# Replacements in an antibody Fv against a Chelonobacter oris racemase family protein

A lone helical glutamate stood out beside the largely hydrophobic strands of the site. It belonged to the target, an aspartate/glutamate racemase family protein from Chelonobacter oris, whose sequence here may cover only one domain.

Target sequence: MKTIGVIGGMSPESTALYYSKINRGVNLYLGKNHSADLLLHSVDFETIVELQKNGEWVQAGQLLAQSAVMLEKMGADGLLLAA

Starting antibody Fv: VH: QVQLVQSGAEVKKPGSSVKVSCKASGGSFSSSYIGWVRQAPGQGLEWVGSVNVYLGTANYARKFQGRVTITADKSSNIAYMELTSLRFEDTAVYYCARLRVIYDIATQETINLRIGVWGQGTTVTVSS VL: QSALTQPPSASGSPGQSVTISCTGTYNDVGIFQLVSWYQQHAGKVPKLMIFEVSNRASGVPDRFSGSKSGNTASLTVSGLQAEDEADYYCSSSGSSGSNLVFGGGTKLTVL

Folding the sequences together gives this model.
């Protein structure tokens, strides 16, 4: 099973729904008590909201890039953005 | 390891079409993202487009919109790039590539990060 | 037209260090965050050398290093060897993310 890296927290509520959907999908595919081997980086939502309000798209992109790098270094085999 | 093997060289007349194949081995094809890059003689690398093999959805660079079709056949592990209305300036080596991406769940779009594996290239020559 | 600007050529003598630049803009490359570098010897397929700005791909010698400051990424080849003579391309995601964008390429000559 591959490790799934998820960039989330935008919002925390939507990320919780995607977390459930990902695990349900893996369980439907593999059966029994299988769930996702998953790494989640849940960013602070207010940080993203402030950057977007201020038009600081470069900094917003930098946060997402840092999350992607971290997840790949931790062993994520695939990257998802749950926004 | 993952390998990408492309179909052989093609010589085509202006106005015709070419379809290049790219067979993947040594990895999961059905969950992969296959891109296409071309290189005209003495020129740099140029992005053509990509396909999300799982969903079957493709994205094309604006320059090629309307002339290119990129598809994938999960059962054979083959991706295809078809370019129509060929011109002399379409003479190039065409590479397929396995992409590393971030998949945006909500929009079903990708953020293309890099090419991990390149095919060997297919030379397409457009001449009369 | 390339959205990433590279010098068309660079040169150095064996044992020297050479740095190749890659400059993007906010409008053309969007974020310009996770830059990669590819090496292409004449008549050969490109090969990934550096990804995520500074990470070496498997099997790439540590004399190849990458860095970024602002909108400029740099590839540095130290201890230059004859086999380093090749074309070098930077790349990053396009402004929408759906394209992959390449620099125009730099021909590195080893004198």
């Amino acid at each position: 099973m591959k490790t799934i890296g998820v960039i989330g927290g935008m919002s925390p509520e939507s990320t919780a729904l995607y977390y459930s959907k990902i695990n349900r999908g893996v369980n439907l595919y593999l059966g029994k008590n299988h769930s996702a081997d998953l790494l989640l980086h849940s960013v602070d939502f207010e940080t993203i909201v402030e950057l977007q309000k201020n038009g600081e798209w470069v900094q917003a992109g930098q946060l997402l890039a840092q999350s992607a790098v971290m997840l790949e270094k931790m062993g994520a085999d695939g990257l998802l953005l749950a926004a | 390891q993952v390998q990408l093997v492309q179909s052989g060289a093609e010589v085509k007349k202006p106005g015709s079409s070419v379809k290049v194949s790219c067979k993947a081995s040594g990895g999961s094809f059905s969950s992969s993202y296959i891109g296409w890059v071309r290189q005209a003689p003495g020129q740099g690398l140029e992005w053509v487009g990509s396909v999300n093999v799982y969903l079957g959805t493709a994205n094309y660079a604006r320059k090629f919109q309307g002339r290119v079709t990129i598809t994938a056949d999960k059962s054979s592990n083959i991706a295809y790039m078809e370019l129509t209305s060929l011109r002399f300036e379409d003479t190039a080596v065409y590479y397929c590539a396995r992409l590393r991406v971030i998949y945006d769940i909500a929009t079903q779009e990708t953020i293309n990060l890099r090419i991990g594996v390149w095919g060997q290239g297919t030379t397409v020559t457009v001449s009369s | 037209q390339s959205a990433l600007t590279q010098p068309p050529s660079a040169s150095g003598s064996p044992g020297q260090s050479v740095t190749i630049s890659c400059t993007g803009t906010y409008n053309d490359v969007g974020i310009f965050q996770l830059v990669s570098w590819y090496q292409q010897h004449a008549g050969k397929v490109p090969k990934l050398m550096i990804f995520e700005v500074s990470n070496r791909a498997s099997g790439v010698p540590d004399r190849f290093s990458g860095s970024k400051s602002g909108n400029t990424a740099s590839l540095t080849v130290s201890g230059l060897q004859a086999e380093d003579e090749a074309d070098y391309y930077c790349s990053s995601s396009g402004s929408s993310g759906s394209n992959l964008v390449f620099g125009g390429g730099t021909k590195l000559t080893v004198l």

All structures and effects on binding described here came from computational prediction, not from laboratory measurement. Binder residues carry H: for the heavy chain or L: for the light chain, numbered sequentially along each. Target residues have no prefix.

In the starting design, the first incumbent, CDR-H3 ran along a target strand and made backbone hydrogen bonds to L79 and L81. H:R100 and H:R114 formed salt bridges with the glutamate, E72, while the light chain rested on the same helix from V58 to V69.

## Round 1: H:Y103V/H:R114M

Note on H:Y103V/H:R114M: predicted affinity for the target fell sharply. In CDR-H3, H:Y103 had paired its backbone with L79 and L81 and leaned on L80, while H:R114 had bridged to E72. The variant could not be placed reliably. A smaller side chain at L80 and a lost positive charge were both plausible causes, and the incumbent stayed.

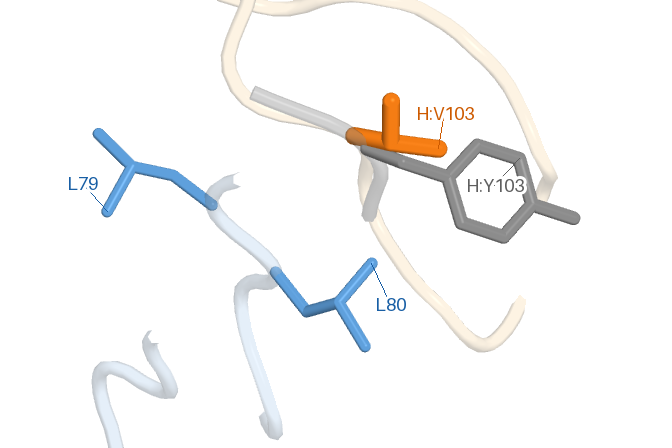
H:Y103V beside target L79 and L80, with the old side chain gray, the new one orange and target residues blue. In every panel, a dashed line is a polar contact in that particular model; the text counts only contacts that most of the models share.

## Round 2: H:D104S/H:I105V/L:I31Y/L:L34M

This set likely disfavored complex formation, by a large computed margin, and was dropped. H:D104 had touched L81, and H:I105 had nestled among Y18, L80, L81 and A82. In CDR-L1, L:I31 had grazed G61 and Q62, and L:L34 had covered A65. No dependable complex emerged, leaving open whether thinner packing on the strand or crowding at the helix was responsible.

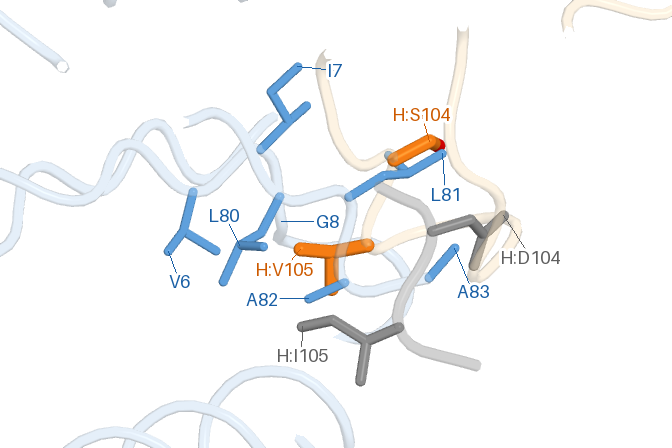
H:I105V and H:D104S, overlaid on the earlier pose, near target V6 to G8 and L80 to A83.

## Round 3: L:I31L/L:V35L

With L:I31L/L:V35L, the binder's predicted hold on the target tightened. Where L:I31 had only brushed G61 and Q62, L:L31 settled against G61 and A65. Moving the branch farther from the backbone may have suited the shallow surface left by these small helix residues. L:L35, like the valine before it, made no lasting contact, although an indirect contribution remained possible. Both replacements entered the incumbent.

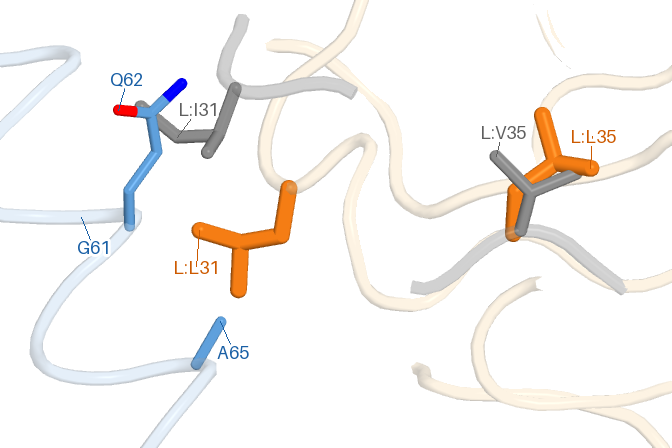
L:I31L/L:V35L near target G61, Q62 and A65, with the old binder overlaid on the new pose.

## Round 4: H:R100W/H:I102F

Note on H:R100W/H:I102F: modelled affinity weakened greatly. H:R100 had bridged to E72 and hydrogen-bonded to the backbone of A76 and D77, while H:I102 had fitted among A68, L79 and L81. Tryptophan cannot supply that charge, and phenylalanine may have been too bulky between helix and strand. There was no trustworthy pose to check either idea against, and neither replacement was kept.

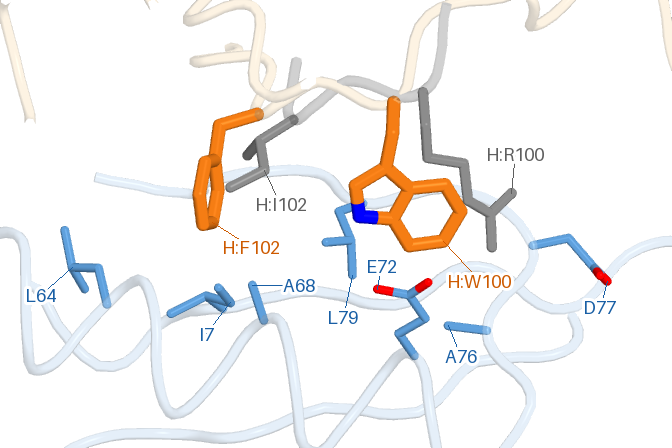
H:R100W/H:I102F among target I7, L64, A68, E72, A76, D77 and L79.

## Round 5: H:I105L/L:L34V

H:I105L/L:L34V was predicted to disfavor complex formation. H:L105 kept all of the isoleucine's partners, including the backbone bond to L81. L:V34, however, no longer reached A65, and H:R100 lost its packing against D77. The shortened light-chain residue seemed the likelier cause, though it was not tested alone. The incumbent stood.

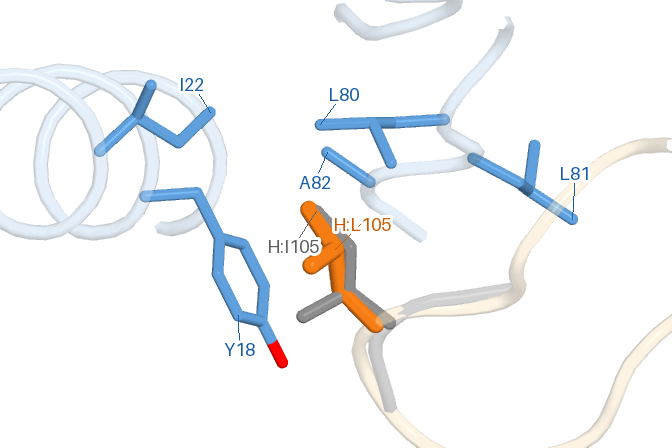
H:I105L among target Y18, I22, L80, L81 and A82.

## Round 6: H:E109R/L:L34P/L:L35E/L:A57P

With these replacements, the computed hold loosened severely, and all were discarded. Only L:L34 had been in steady contact with the target, at A65, and the variant found no convincing placement. Proline at L:34 and a charge at the normally inward-facing L:35 could have distorted CDR-L1, but their effects could not be separated from the others.

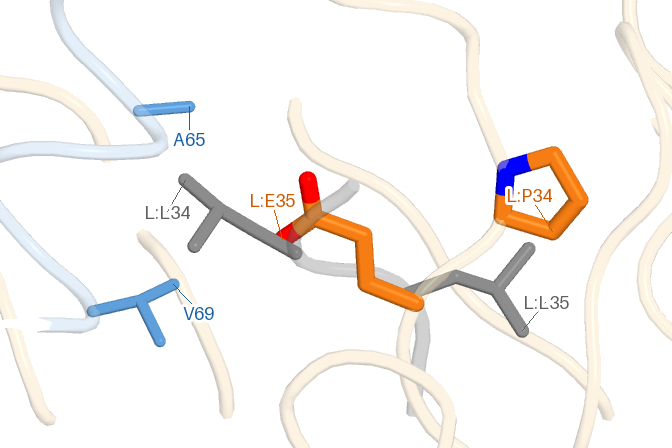
L:L34P and L:L35E, overlaid on the earlier pose, near target A65 and V69.

## Round 7: H:N52V/L:Q33N/L:A57P/L:L100R

Note on this combination: expected affinity dropped steeply. L:Q33 had rested on A65, whereas the shorter asparagine only skimmed Q62 and A65. The other replaced positions stayed off the target. H:I102 gained L80 and L:L31 gained W57, but packing was lost between L:L31 and G61, L:L34 and A65, and H:R100 and D77. This suggested a poorer seating of CDR-L1 on the helix. The incumbent remained.

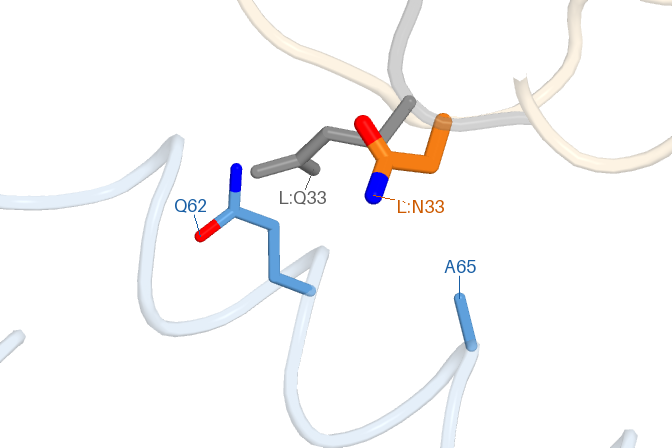
L:Q33N near target Q62 and A65, with the old binder overlaid on the new pose.

## Round 8: H:D104A/H:I105L/H:A106F/L:L34V

In the prediction, this set strongly disfavored complex formation and was not retained. It repeated the round 5 pair, trimmed H:D104 where it met L81, and put a large ring in place of H:A106, which had lightly touched Y18 and L81. Crowding at the loop tip was conceivable, but no reliable structure was available to show it.

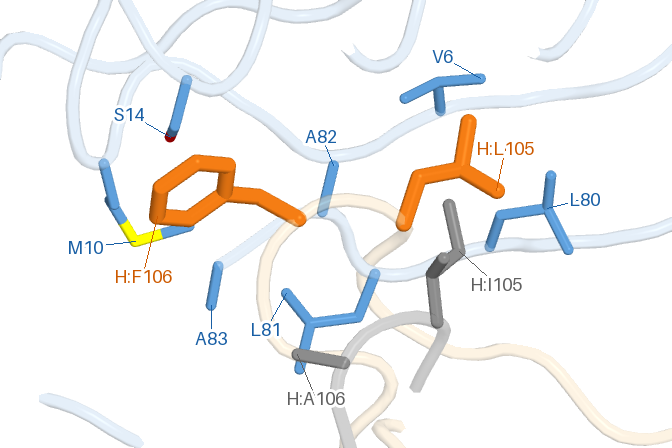
H:I105L and H:A106F, overlaid on the earlier pose, near target V6, M10, S14 and L80 to A83.

## Round 9: H:N52V/H:E109Q

With H:N52V/H:E109Q, the modelled hold tightened, and both joined the incumbent. Neither H:52 in CDR-H2 nor H:109 in CDR-H3 made a persistent target contact before or after, and L:L31 lost its packing on G61. The contacts did not explain the gain. An indirect effect on loop shape or net charge was possible.

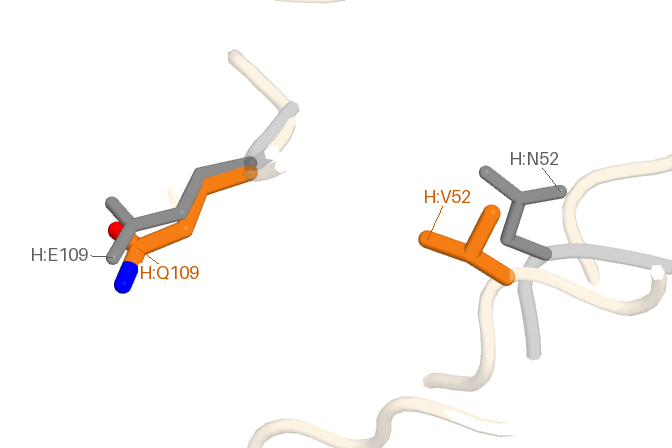
H:N52V/H:E109Q, with no target residue near enough to draw.

## Round 10: H:L113S/L:E52R

Note on H:L113S/L:E52R: predicted affinity was far weaker. L:E52 in CDR-L2 had lain against V69, close to the like-charged E72, and H:L113 had grazed E72 and L79. Reversing the charge might have relieved repulsion, yet the variant had no credible pose. Another arginine may have crowded those already at E72, or serine may have removed support from CDR-H3. The pair was dropped.

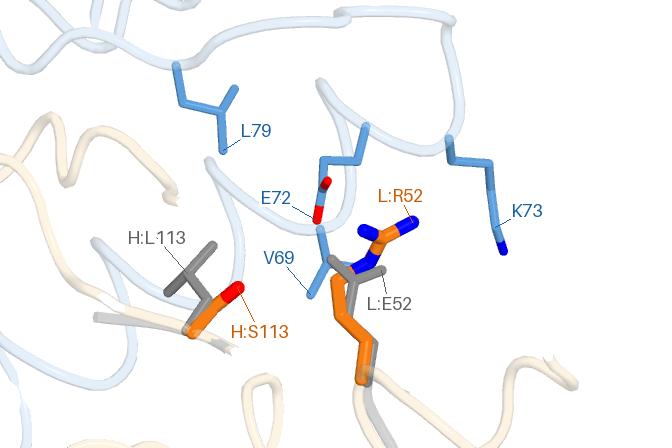
H:L113S/L:E52R, overlaid on the earlier pose, near target V69, E72, K73 and L79.

## Round 11: H:I105Y/H:A106I

H:I105Y/H:A106I likely disfavored complex formation, as modelled. H:Y105 kept Y18 and the backbone bond to L81 but gave up packing on L80, L81 and A82. H:I106 brushed only A83, where alanine had also brushed Y18, and H:I102 picked up I7. The aromatic ring appeared to fit the strand less well than an aliphatic side chain, though H:A106I may have contributed. The incumbent was unchanged.

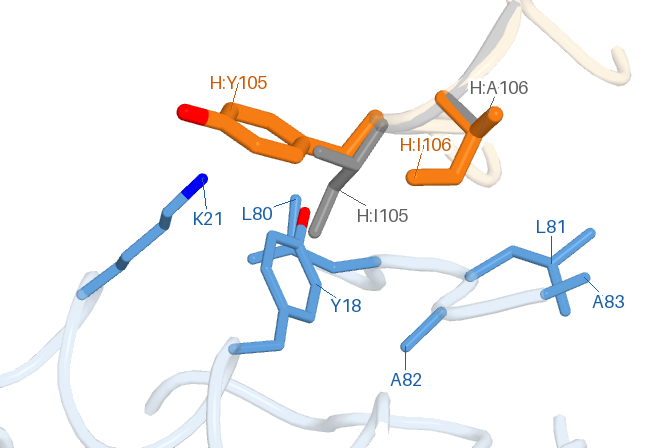
H:I105Y/H:A106I beside target Y18, K21 and L80 to A83.

## Round 12: H:Y103H/L:L34G

With H:Y103H/L:L34G, the predicted hold loosened greatly. Histidine preserved the tyrosine's backbone pairing and its contact with L80, but glycine left A65 without its L:34 partner. The binder shifted, taking L:Y26 off V58 and L:E52 away from E72. As in round 5, the evidence pointed toward L:L34 as a brace against the helix, without isolating it. Neither replacement was kept.

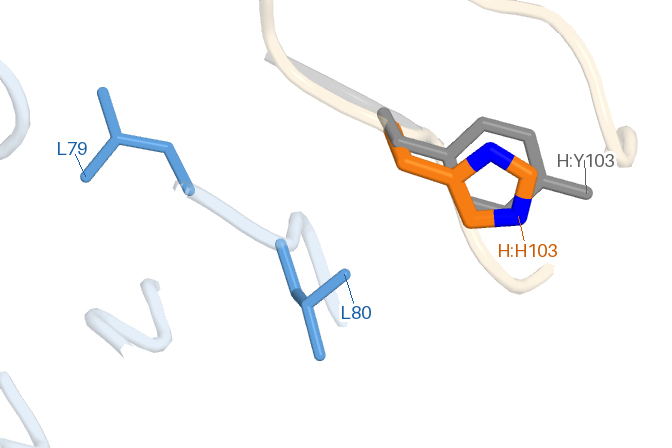
H:Y103H beside target L79 and L80.

## Round 13: H:V53I/H:I105L/H:Q108E/L:S96D

Note on this set: computed affinity improved, and all four replacements passed into the incumbent. H:L105 retained Y18, L80, A82 and the backbone bond to L81, though it no longer packed against L81. The other positions, in CDR-H2, CDR-H3 and CDR-L3, had no stable target contact before or after, so the contacts left the gain unexplained. Having also appeared in losing variants, leucine at H:105 looked tolerated rather than demonstrably better.

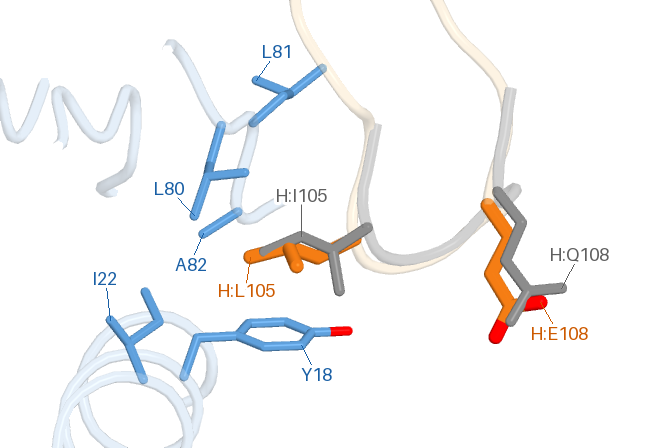
H:I105L and H:Q108E, shown with target Y18, I22, L80, L81 and A82.

## Round 14: H:I102Y/L:Y26L/L:G30Y/L:Q33N

These replacements were expected to disfavor complex formation heavily and were set aside. H:I102 had sat among L64, L79 and L81, L:G30 had skimmed the helix from V58 to A65, and L:Q33 had met A65. L:Y26 by then had no steady partner. The variant's position was too uncertain to interpret, although either new tyrosine could have overfilled a tight space.

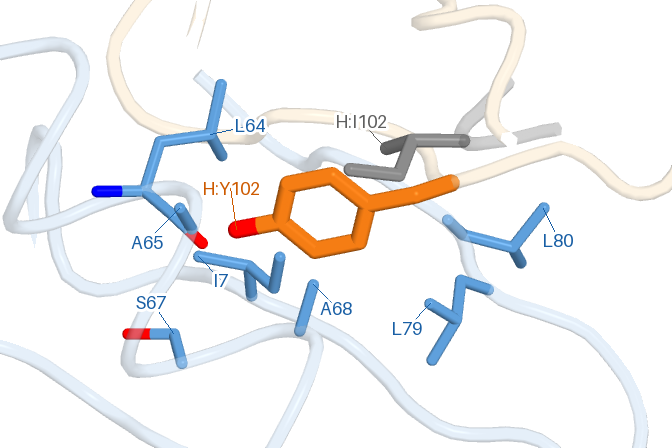
H:I102Y, overlaid on the earlier pose, among target residues including I7, L64, A68 and L79.

## Round 15: H:Y103T/L:Q33H

With H:Y103T/L:Q33H, the modelled hold loosened. Threonine kept the backbone bonds to L79 and L81 but lost L80, which H:I102 now touched, and H:D104 came off L81. L:H33 traded A65 for Q62 and Q66, with a hydrogen bond to Q66. That new polar contact apparently did not make up for the lost packing, and the incumbent stayed.

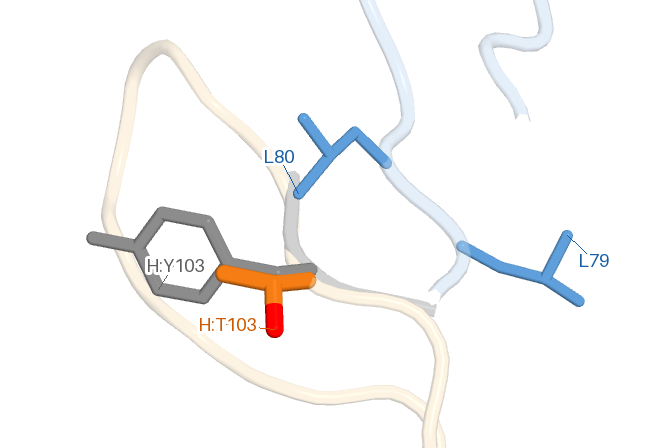
H:Y103T beside target L79 and L80.

## Round 16: H:L105V/H:L113R

Note on H:L105V/H:L113R: predicted affinity fell a long way. Valine kept the leucine's contacts. H:R113 formed a salt bridge with E72, which H:L113 had merely grazed, but H:R100 lost its own bridge and L:E52 left V69. H:S28 and H:S30 gained hydrogen bonds to D77. The new arginine may have competed for E72 and disturbed the surrounding interface. Neither replacement was carried forward.

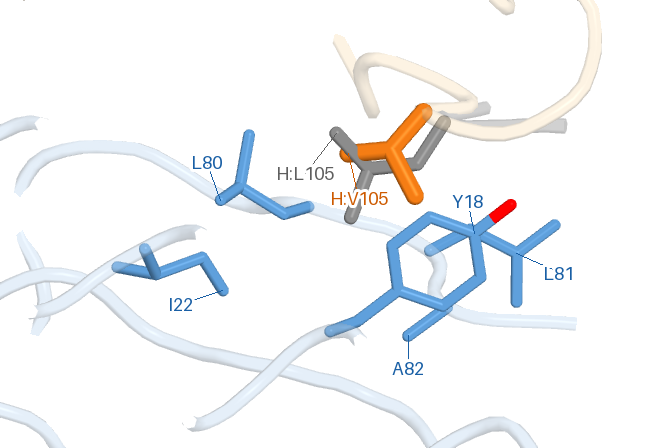
H:L105V among target Y18, I22, L80, L81 and A82.

## The final design

The best design was the incumbent from round 13, predicted to bind far better than the start. It carried H:N52V/H:V53I/H:I105L/H:Q108E/H:E109Q and L:I31L/L:V35L/L:S96D.

Final sequence: VH: QVQLVQSGAEVKKPGSSVKVSCKASGGSFSSSYIGWVRQAPGQGLEWVGSVVIYLGTANYARKFQGRVTITADKSSNIAYMELTSLRFEDTAVYYCARLRVIYDLATEQTINLRIGVWGQGTTVTVSS VL: QSALTQPPSASGSPGQSVTISCTGTYNDVGLFQLLSWYQQHAGKVPKLMIFEVSNRASGVPDRFSGSKSGNTASLTVSGLQAEDEADYYCSSSGSDGSNLVFGGGTKLTVL

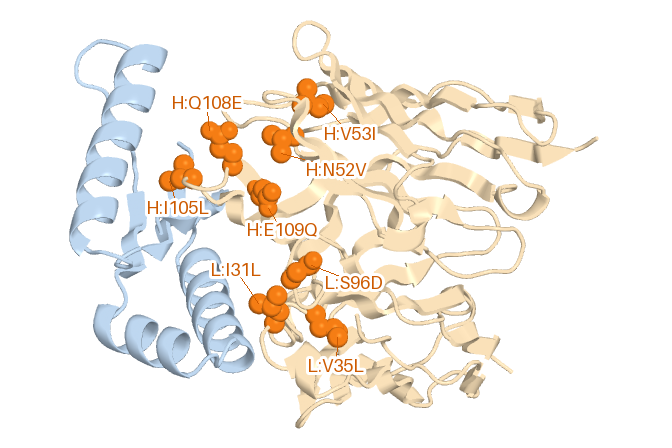
The whole final complex, with the target pale blue, the binder pale orange and side chains that differ from the start as orange spheres.

## What the target wanted from a binder

The predictions favored a CDR-H3 backbone paired with L79 and L81 and supported by hydrophobic side chains: isoleucine at H:102 between helix and strand, tyrosine at H:103 over L80, and leucine or isoleucine at H:105 against Y18, L80 and A82. H:D104 added contact with L81, and arginines at H:100 and H:114 answered E72. On the helix, the preferred designs had glutamine at L:33 and leucine at L:34 reaching A65, leucine nearby at L:31, and L:E52 against V69 despite its charge. Most retained replacements lay outside the contacts, and their individual worth was unresolved.

The predictions went against variants with aromatics at H:102 or H:105, bulk at H:106, smaller residues at H:103, L:33 or L:34, and arginines either removed or added around E72. Because replacements always came in groups, these were inferred tendencies rather than isolated effects.